The target is a bacterial DUF3598 domain-containing protein.

Target sequence: MVLFWKISGSQALLTMQKNFSDVMPVLARHNGEWTGEYIYFSSQGEILDRHKSHLICRITDEEKYPYYQQNTYTWNDGRTEQFELYATYKQARIWFDTERIQGSCWEIDSKTLMLNWTRQDIPKSYFYEMIQINEASDTRSRVWHWFENDVLIKRVCISETKIIT

Starting minibinder: SEGEKKALRKEIKALLREAIPLAEEYMRLAKENGVHEEGNRVEAVKEAYKVFKEALKDEDYDQDDLKLFKEMRKLLIKYIKKFQ

Predicted structure:
């Protein structure tokens, strides 16, 4: 007869040995650098804006923030913007809680991430984002549904390719 | 043999008495640094803490138990260092 603590101890050890890539394996496939383009559409399908993107997505070696992301946007006229995100982990989700963005990301299936988030600088805003990554983990497609005051005002279509070094 | 069992018991009990404060230290650091209580590793360490305390009440151990507790201690030390 195996004592209770022997069974619990073996299970605890197995969980203690997991790194974050084992806990969120679909998210982990996004680790690396991505280059691509954002295209902003009105609800009527008209192009409102577009820019290039360079994203750094990193599964970290830190206990508090297992996920880090840096976004650099570049417009054709040379204007740039840059943002950073650190995320915590809770209940099968990573969580963003920054001055600019609050929300979470979770895994849907072996190809798909889903996100729900808000912009703190845009009153009554909320966003839904779906990300799909191919089998080789070197291309991905992202779409935002952008709502303000409970009305869809924009969709953002994003295509990205992983920078291979 | 009785000598081998006695030596193993002594070694495991010393290891458990060391591991308990390590688990407490990890849990304190996790709370202090804002790691979510429901985080995967935090829950595993809470369970390990319970295991150490229950195992300490026992007298009969085997070599697999020693391996288990040595590995758990090693991981606790590793993860505590990641807060530094």
């Amino acid at each position: 007869m195996v004592l209770f603590w022997k069974i619990s101890g073996s299970q605890a050890l197995l969980t203690m040995q997991k790194n974050f890539s084992d806990v969120m394996p679909v998210l982990a496939r996004h680790n690396g650098e991505w280059t691509g383009e954002y295209i902003y559409f009105s609800s009527q399908g008209e192009i409102l804006d577009r820019h290039k993107s360079h994203l750094i997505c990193r599964i970290t070696d830190e206990e508090k923030y297992p996920y880090y992301q840096q976004n650099t946007y570049t417009w054709n006229d040379g204007r740039t913007e840059q943002f950073e995100l650190y995320a915590t982990y809770k209940q099968a989700r990573i969580w963003f809680d920054t001055e600019r963005i609050q929300g979470s990301c979770w895994e849907i299936d072996s190809k798909t991430l889903m996100l729900n988030w808000t912009r703190q600088d845009i009153p009554k805003s909320y966003f839904y984002e779906m990300i799909q990554i191919n089998e080789a983990s070197d291309t991905r497609s992202r779409v935002w549904h952008w709502f303000e005051n409970d009305v869809l005002i924009k969709r953002v279509c994003i295509s990205e390719t992983k920078i291979i070094t | 043999s009785e000598g081998e069992k006695k030596a193993l018991r002594k070694e495991i009990k010393a290891l458990l008495r060391e591991a308990i404060p390590l688990a407490e230290e990890y849990m304190r650091l996790a709370k202090e640094n804002g790691v979510h209580e429901e985080g995967n590793r935090v829950e595993a360490v809470k369970e390990a803490y319970k295991v150490f305390k229950e195992a300490l009440k026992d007298e009969d151990y085997d070599q697999d138990d020693l391996k288990l507790f040595k590995e758990m201690r090693k991981l606790l030390i590793k993860y505590i260092k990641k807060f530094q």

All structures and binding effects described here are predicted by computer, and none has been measured.

What does Y26F/L76Q do in the binder's first and third helices? The modelled interface is about as good as before, so the starting design remains the template, the design on which the next variant is built. Phenylalanine lacks the hydroxyl that Y26 uses to hydrogen-bond to target E63, and polar Q76 only grazes target M16, against which L76 rests. Binder Y79 gains contact with M16, which may partly compensate.

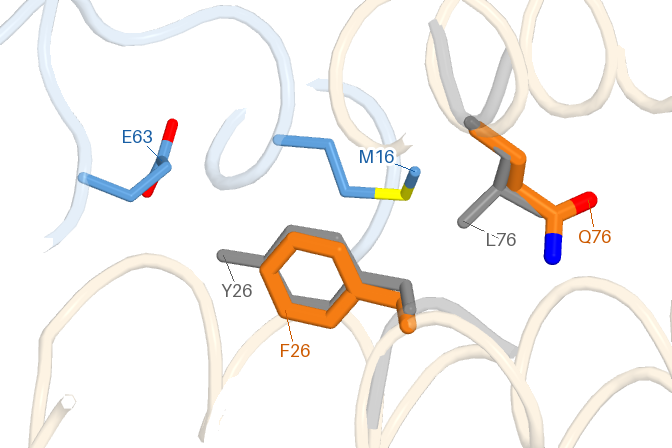
Y26F/L76Q beside target M16 and E63, with old side chains in gray, new ones in orange and target residues in blue. Only one of the repeated predictions is pictured each time, with dashes for its possible hydrogen bonds; the text counts only contacts that most of the models share.

How does the third helix respond to M72E? The variant underperforms severely in silico and is dropped. M72 lies against target L13, whereas with glutamate no reliable bound arrangement emerges. There are thus no new contacts to interpret, but pressing a charge against a hydrophobic surface is probably costly.

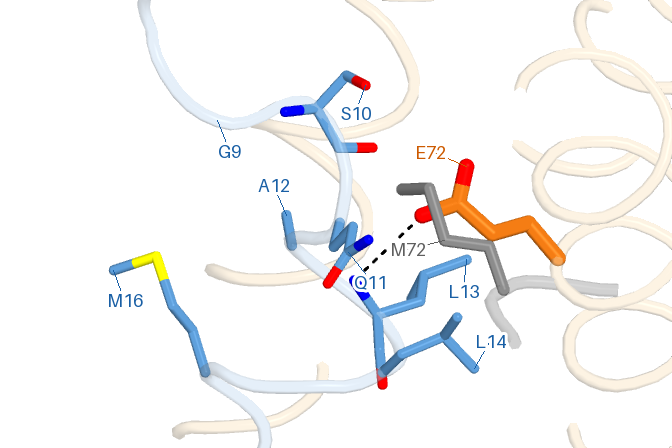
M72E near target G9, A12, L13 and M16.

What about E38G, in the loop between the first two helices? The modelled interface improves, and this variant becomes the template. E38 hydrogen-bonds to target Q91, while G38 pairs with the same residue backbone to backbone, perhaps because glycine lets the loop bend more freely. Elsewhere, binder R41 gains a hydrogen bond to the backbone of target M16 and binder N33 settles against target K64, although V35 loses contact with target E63.

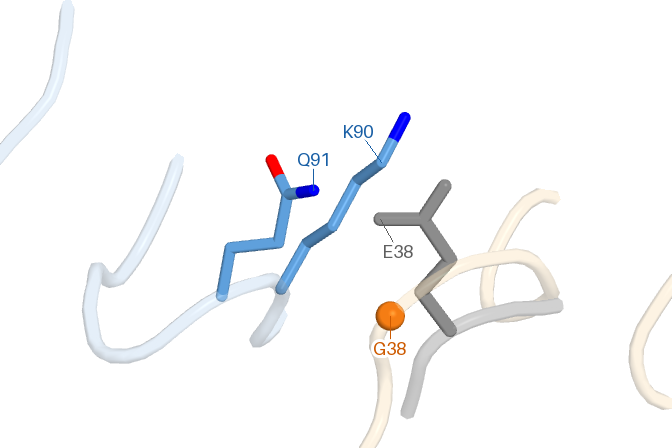
E38G next to target K90 and Q91.

Does H36D, in the same loop, make a difference? It outperforms the template in silico and is carried forward with E38G. Neither the histidine in this template nor the aspartate touches the target consistently, so direct contacts do not explain the gain. Binder A44 and M72 both pick up contact with target A12, suggesting an indirect effect on how the binder sits.

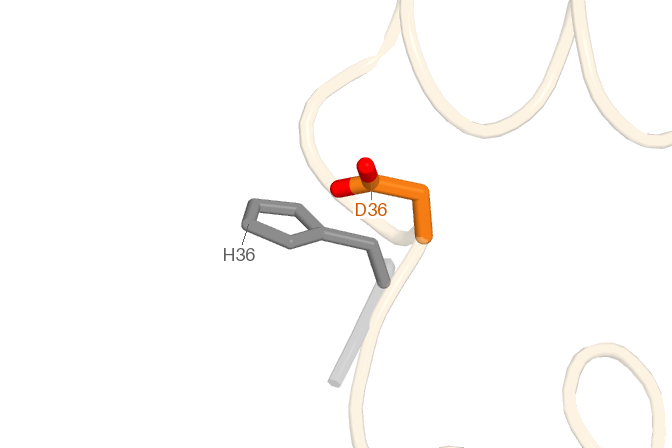
H36D, with no target residue near enough to be drawn.

What happens with D58E, in the loop after the second helix? The modelled interface holds steady, and the template is unchanged. The longer side chain exchanges a hydrogen bond to target W5 for packing against target L3 and W5. Meanwhile, binder Y61 stops touching W5 and binder D65 loses its packing on target K6, so the gains and losses may cancel.

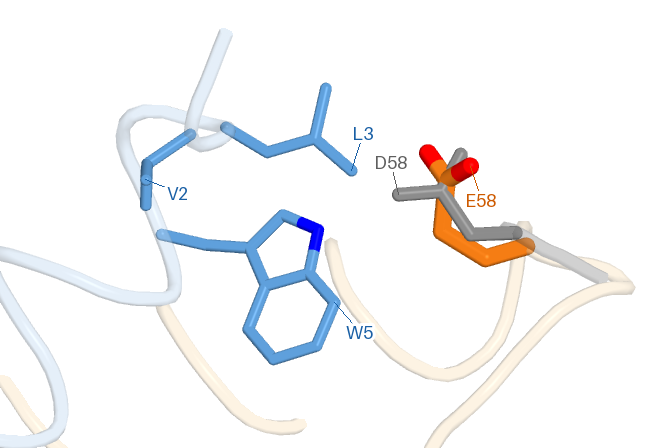
D58E alongside target V2, L3 and W5.

How does F83M fare near the binder's C-terminus? It underperforms in silico and is set aside. Methionine still lies against target E63, as phenylalanine does, but binder Y79 loses its contact with E63 and binder K82 its backbone hydrogen bond there. Binder V35 also parts from target T88. A rigid ring may support this region better than a flexible chain.

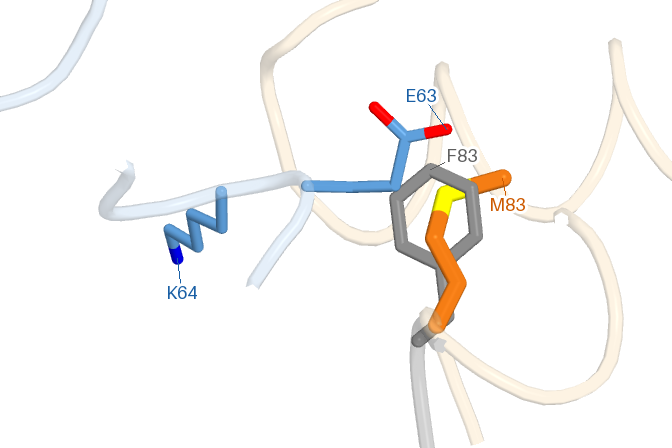
F83M near target E63 and K64.

What follows from V51H/E54R in the second helix? The modelled interface deteriorates, and neither mutation is kept. V51 fits against target W5, S8 and G9, while the larger histidine retains W5 and G9 but loses S8. Arginine hardly meets W5, on which E54 packs, and binder E47 also comes away from S8. The fit along this target helix seems disturbed, but the blame cannot be assigned to either mutation alone.

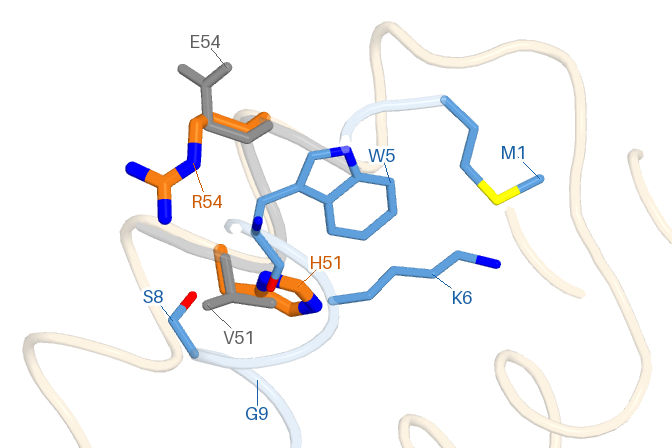
V51H/E54R facing target W5, K6, S8 and G9.

What is the effect of R41K, early in the second helix? The variant underperforms in silico, so arginine stays. Lysine preserves both the packing and the salt bridge with target E63, but loses the hydrogen bonds to the backbone of target M16 and K18. Charge alone is apparently not enough: arginine's broad guanidinium group can donate hydrogen bonds in several directions, tying the acid and the backbone together.

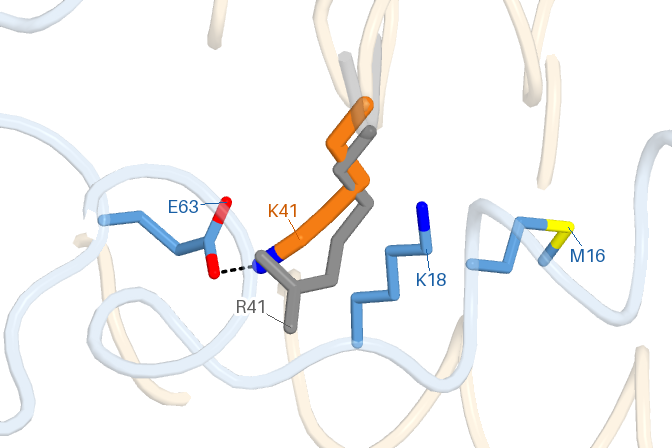
R41K among target M16, K18 and E63.

And K82E, at the end of the third helix? Here the modelled interface deteriorates, and the template stands. Glutamate keeps the packing on target D61 and the backbone hydrogen bond with target E63, but forfeits lysine's salt bridge to D61 and brings a negative charge close to E63. Repulsion from this acidic loop is the likely cause. The hydrogen bonds from binder G38 to target Q91 and from binder R41 to target M16 also disappear.

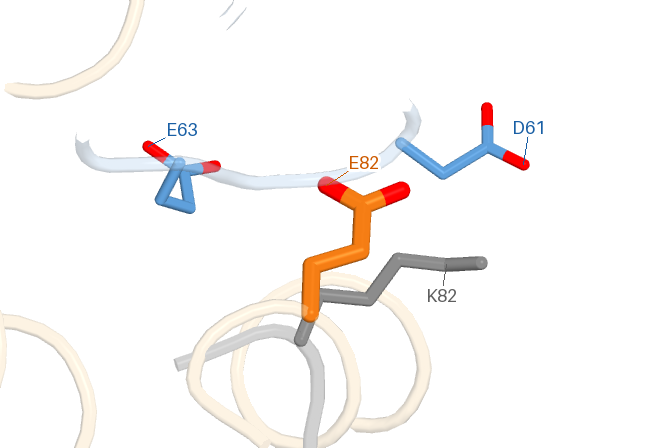
K82E beside target D61 and E63.

What does V35G do to the binder's first loop? The modelled interface deteriorates sharply, and the variant is discarded. V35 nestles against target K64 and T88, whereas glycine makes no lasting contact, and binder A44 also loses target A12. Glycine suits position 38, where the backbone can do the bonding, but position 35 appears to need a side chain to hold the loop against the target.

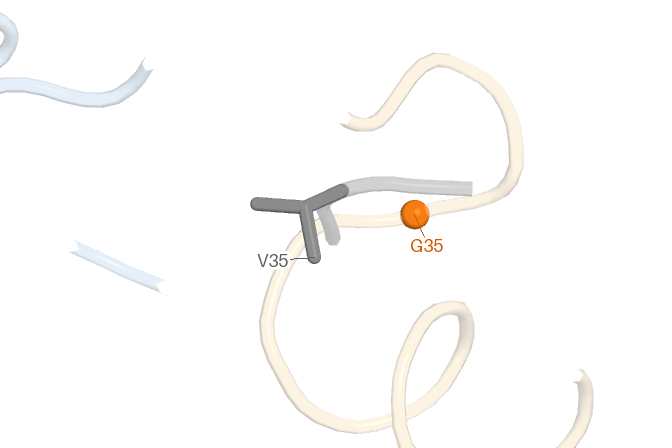
V35G, with the old binder superimposed on the new pose and no target residue close enough to show.

Does E71Q, in the third helix, change anything? It performs on a par with the template in silico and is not adopted. Glutamate and glutamine are similar in shape, and both lie against target L13. The contact probably depends on the carbon stem they share, with the charge at the tip mattering little.

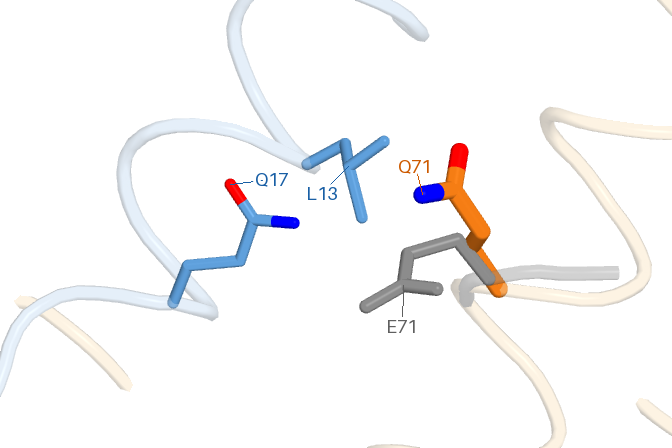
E71Q near target L13 and Q17.

What comes of N40W/D58E, in the second helix and the loop after it? The pair outperforms the template in silico, and both mutations join E38G and H36D in the new template. N40 touches only target V23, but tryptophan spreads across target T15, F20, V23 and Y89 and hydrogen-bonds to the backbone of target K18. E58 again trades its predecessor's hydrogen bond to target W5 for packing. Since D58E alone made no clear difference on the same template, the gain most likely comes from the large indole ring covering a mostly hydrophobic patch.

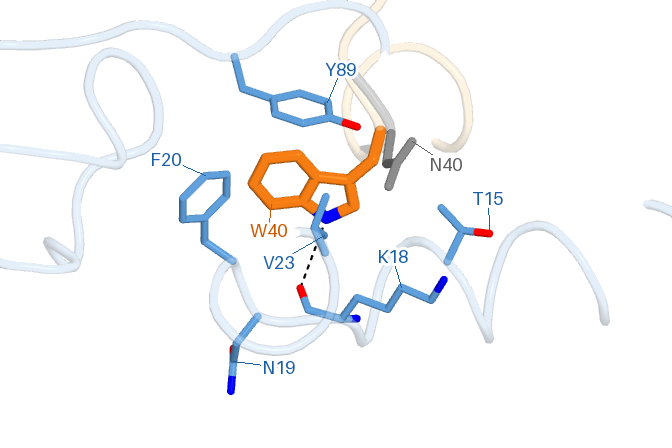
The N40W mutation amid target T15, K18, N19, F20, V23 and Y89.

How does the third helix take F69Y? The variant underperforms by a wide margin in silico and is not retained. F69 packs against target W5, but tyrosine scarcely reaches it. Farther away, binder W40 loses target T15 and its hydrogen bond to target K18, and binder V45 loses target M16. The added hydroxyl may be hard to accommodate in a snug, nonpolar site, shifting the binder as a whole.

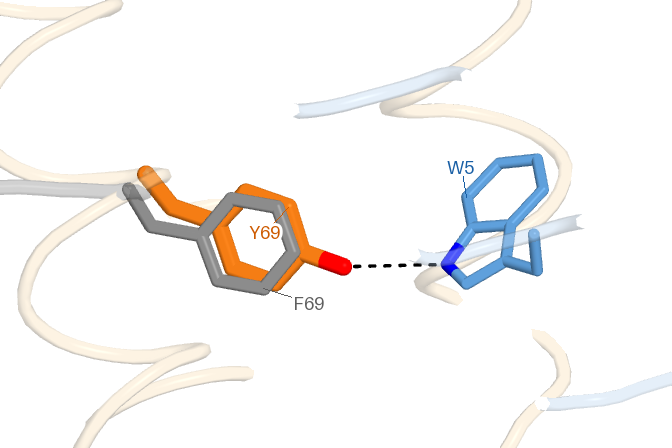
F69Y next to target W5.

What about A55I, late in the second helix? The modelled interface deteriorates, so the template keeps its alanine. Both residues touch target W5, but with isoleucine present, binder E58 no longer does. The branched side chain may crowd the space around the tryptophan, a reminder that extra hydrophobic bulk needs room to be useful.

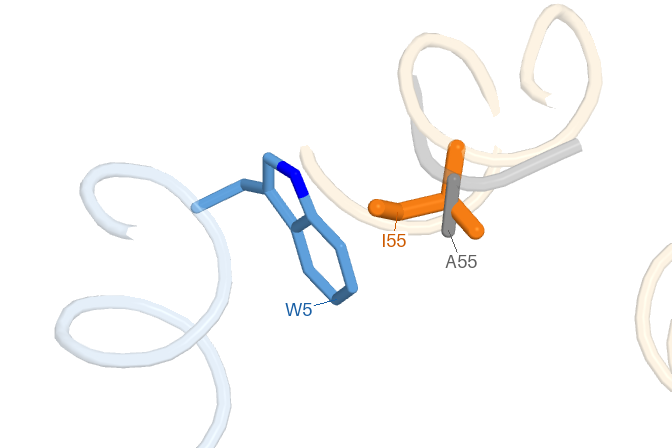
A55I against target W5.

How does F83H compare near the C-terminus? This variant underperforms in silico, and F83 remains. Histidine still contacts target E63, yet binder V35 loses target T88, G38 loses its backbone bond to target Q91, and W40 shifts from target T15 toward N19 and D61. Methionine and histidine both keep the local contact while others slip, so phenylalanine's combination of rigidity and hydrophobicity may help position the surrounding residues.

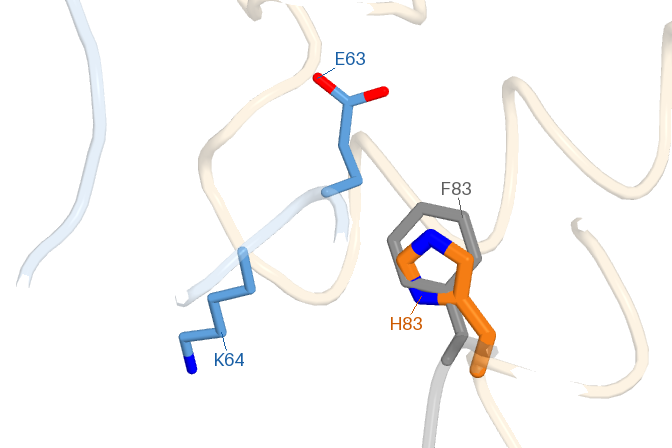
F83H beside target E63 and K64.

What does D65R bring to the start of the third helix? The modelled interface deteriorates greatly, and the mutation is left behind. Arginine still packs on target W5, but aspartate's salt bridge to target K6 is gone, and a positive charge presumably sits poorly near that lysine. The disturbance reaches the other end of the interface, where binder W40 loses its contacts with target T15 and K18, and V35 leaves target T88.

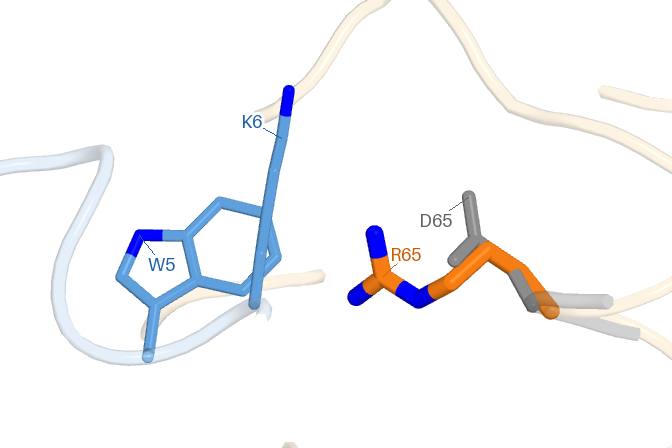
D65R near target W5 and K6.

And what is the result of Y79M, farther along that helix? It underperforms in silico, leaving the template as it is. Y79 hydrogen-bonds to the backbone of target M16 and leans on target E63. Methionine packs on M16 but does neither of those jobs, and the binder's first loop loses contacts with target T88 and Q91. Tyrosine's ring and hydroxyl seem to link the target's helix and acidic loop in a way that nonpolar packing alone cannot.

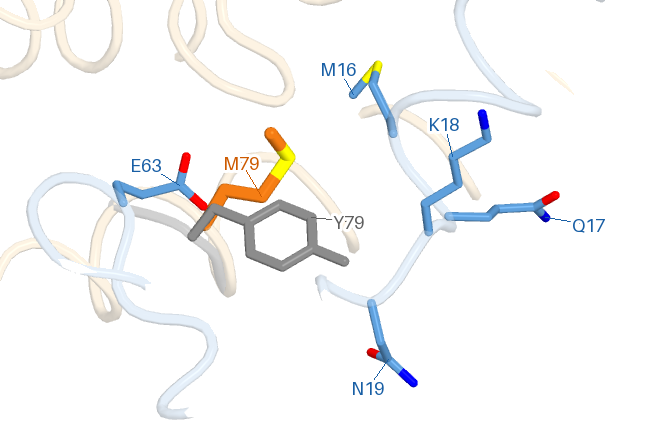
Y79M with target M16, Q17, K18, N19 and E63.

The best design overall carries H36D/E38G/N40W/D58E. It far outperforms the starting design in silico, and its interface is predicted with confidence.

Final sequence: SEGEKKALRKEIKALLREAIPLAEEYMRLAKENGVDEGGWRVEAVKEAYKVFKEALKEEDYDQDDLKLFKEMRKLLIKYIKKFQ

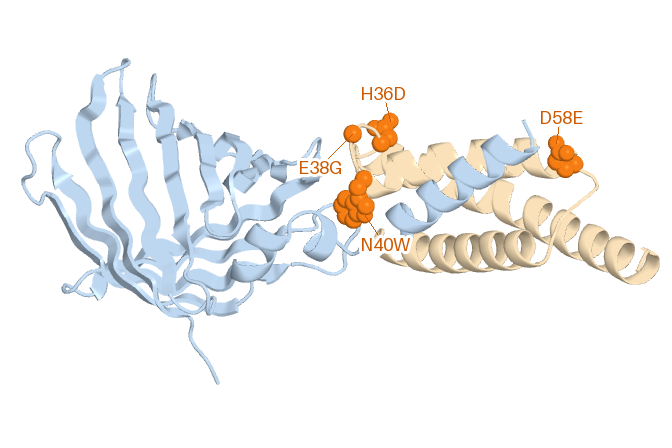
The whole final complex, with the target in pale blue, the binder in pale orange and the side chains that differ from the start as orange spheres.

So what does this target want from a binder? Along the target helix running from W5 to M16, the predictions favor closely fitted nonpolar side chains: a small alanine at binder position 55 and phenylalanine at 69 against W5, and methionine at 72 against L13. Tryptophan at binder position 40 suits the patch formed by target T15, F20, V23 and Y89.

The favored charges complement the target's, with binder D65 facing target K6, and binder R41 and K82 facing target E63 and D61. Arginine at 41 and tyrosine at 79 also supply hydrogen bonds to the target's backbone, while phenylalanine is preferred at 83. In the binder's first loop, the models favor valine at 35 for packing, glycine at 38 for backbone pairing with target Q91, and aspartate at 36 for reasons that remain unclear. Binder positions 58 and 71 tolerate the conservative swaps tried.

The predictions argue most strongly against an acid at binder position 72, a positive charge at 65, an added hydroxyl at 69 and removal of the side chain at 35. They also discourage extra bulk at 55, an acid at 82, and replacements at 41 or 79 that give up hydrogen bonds to the target's backbone.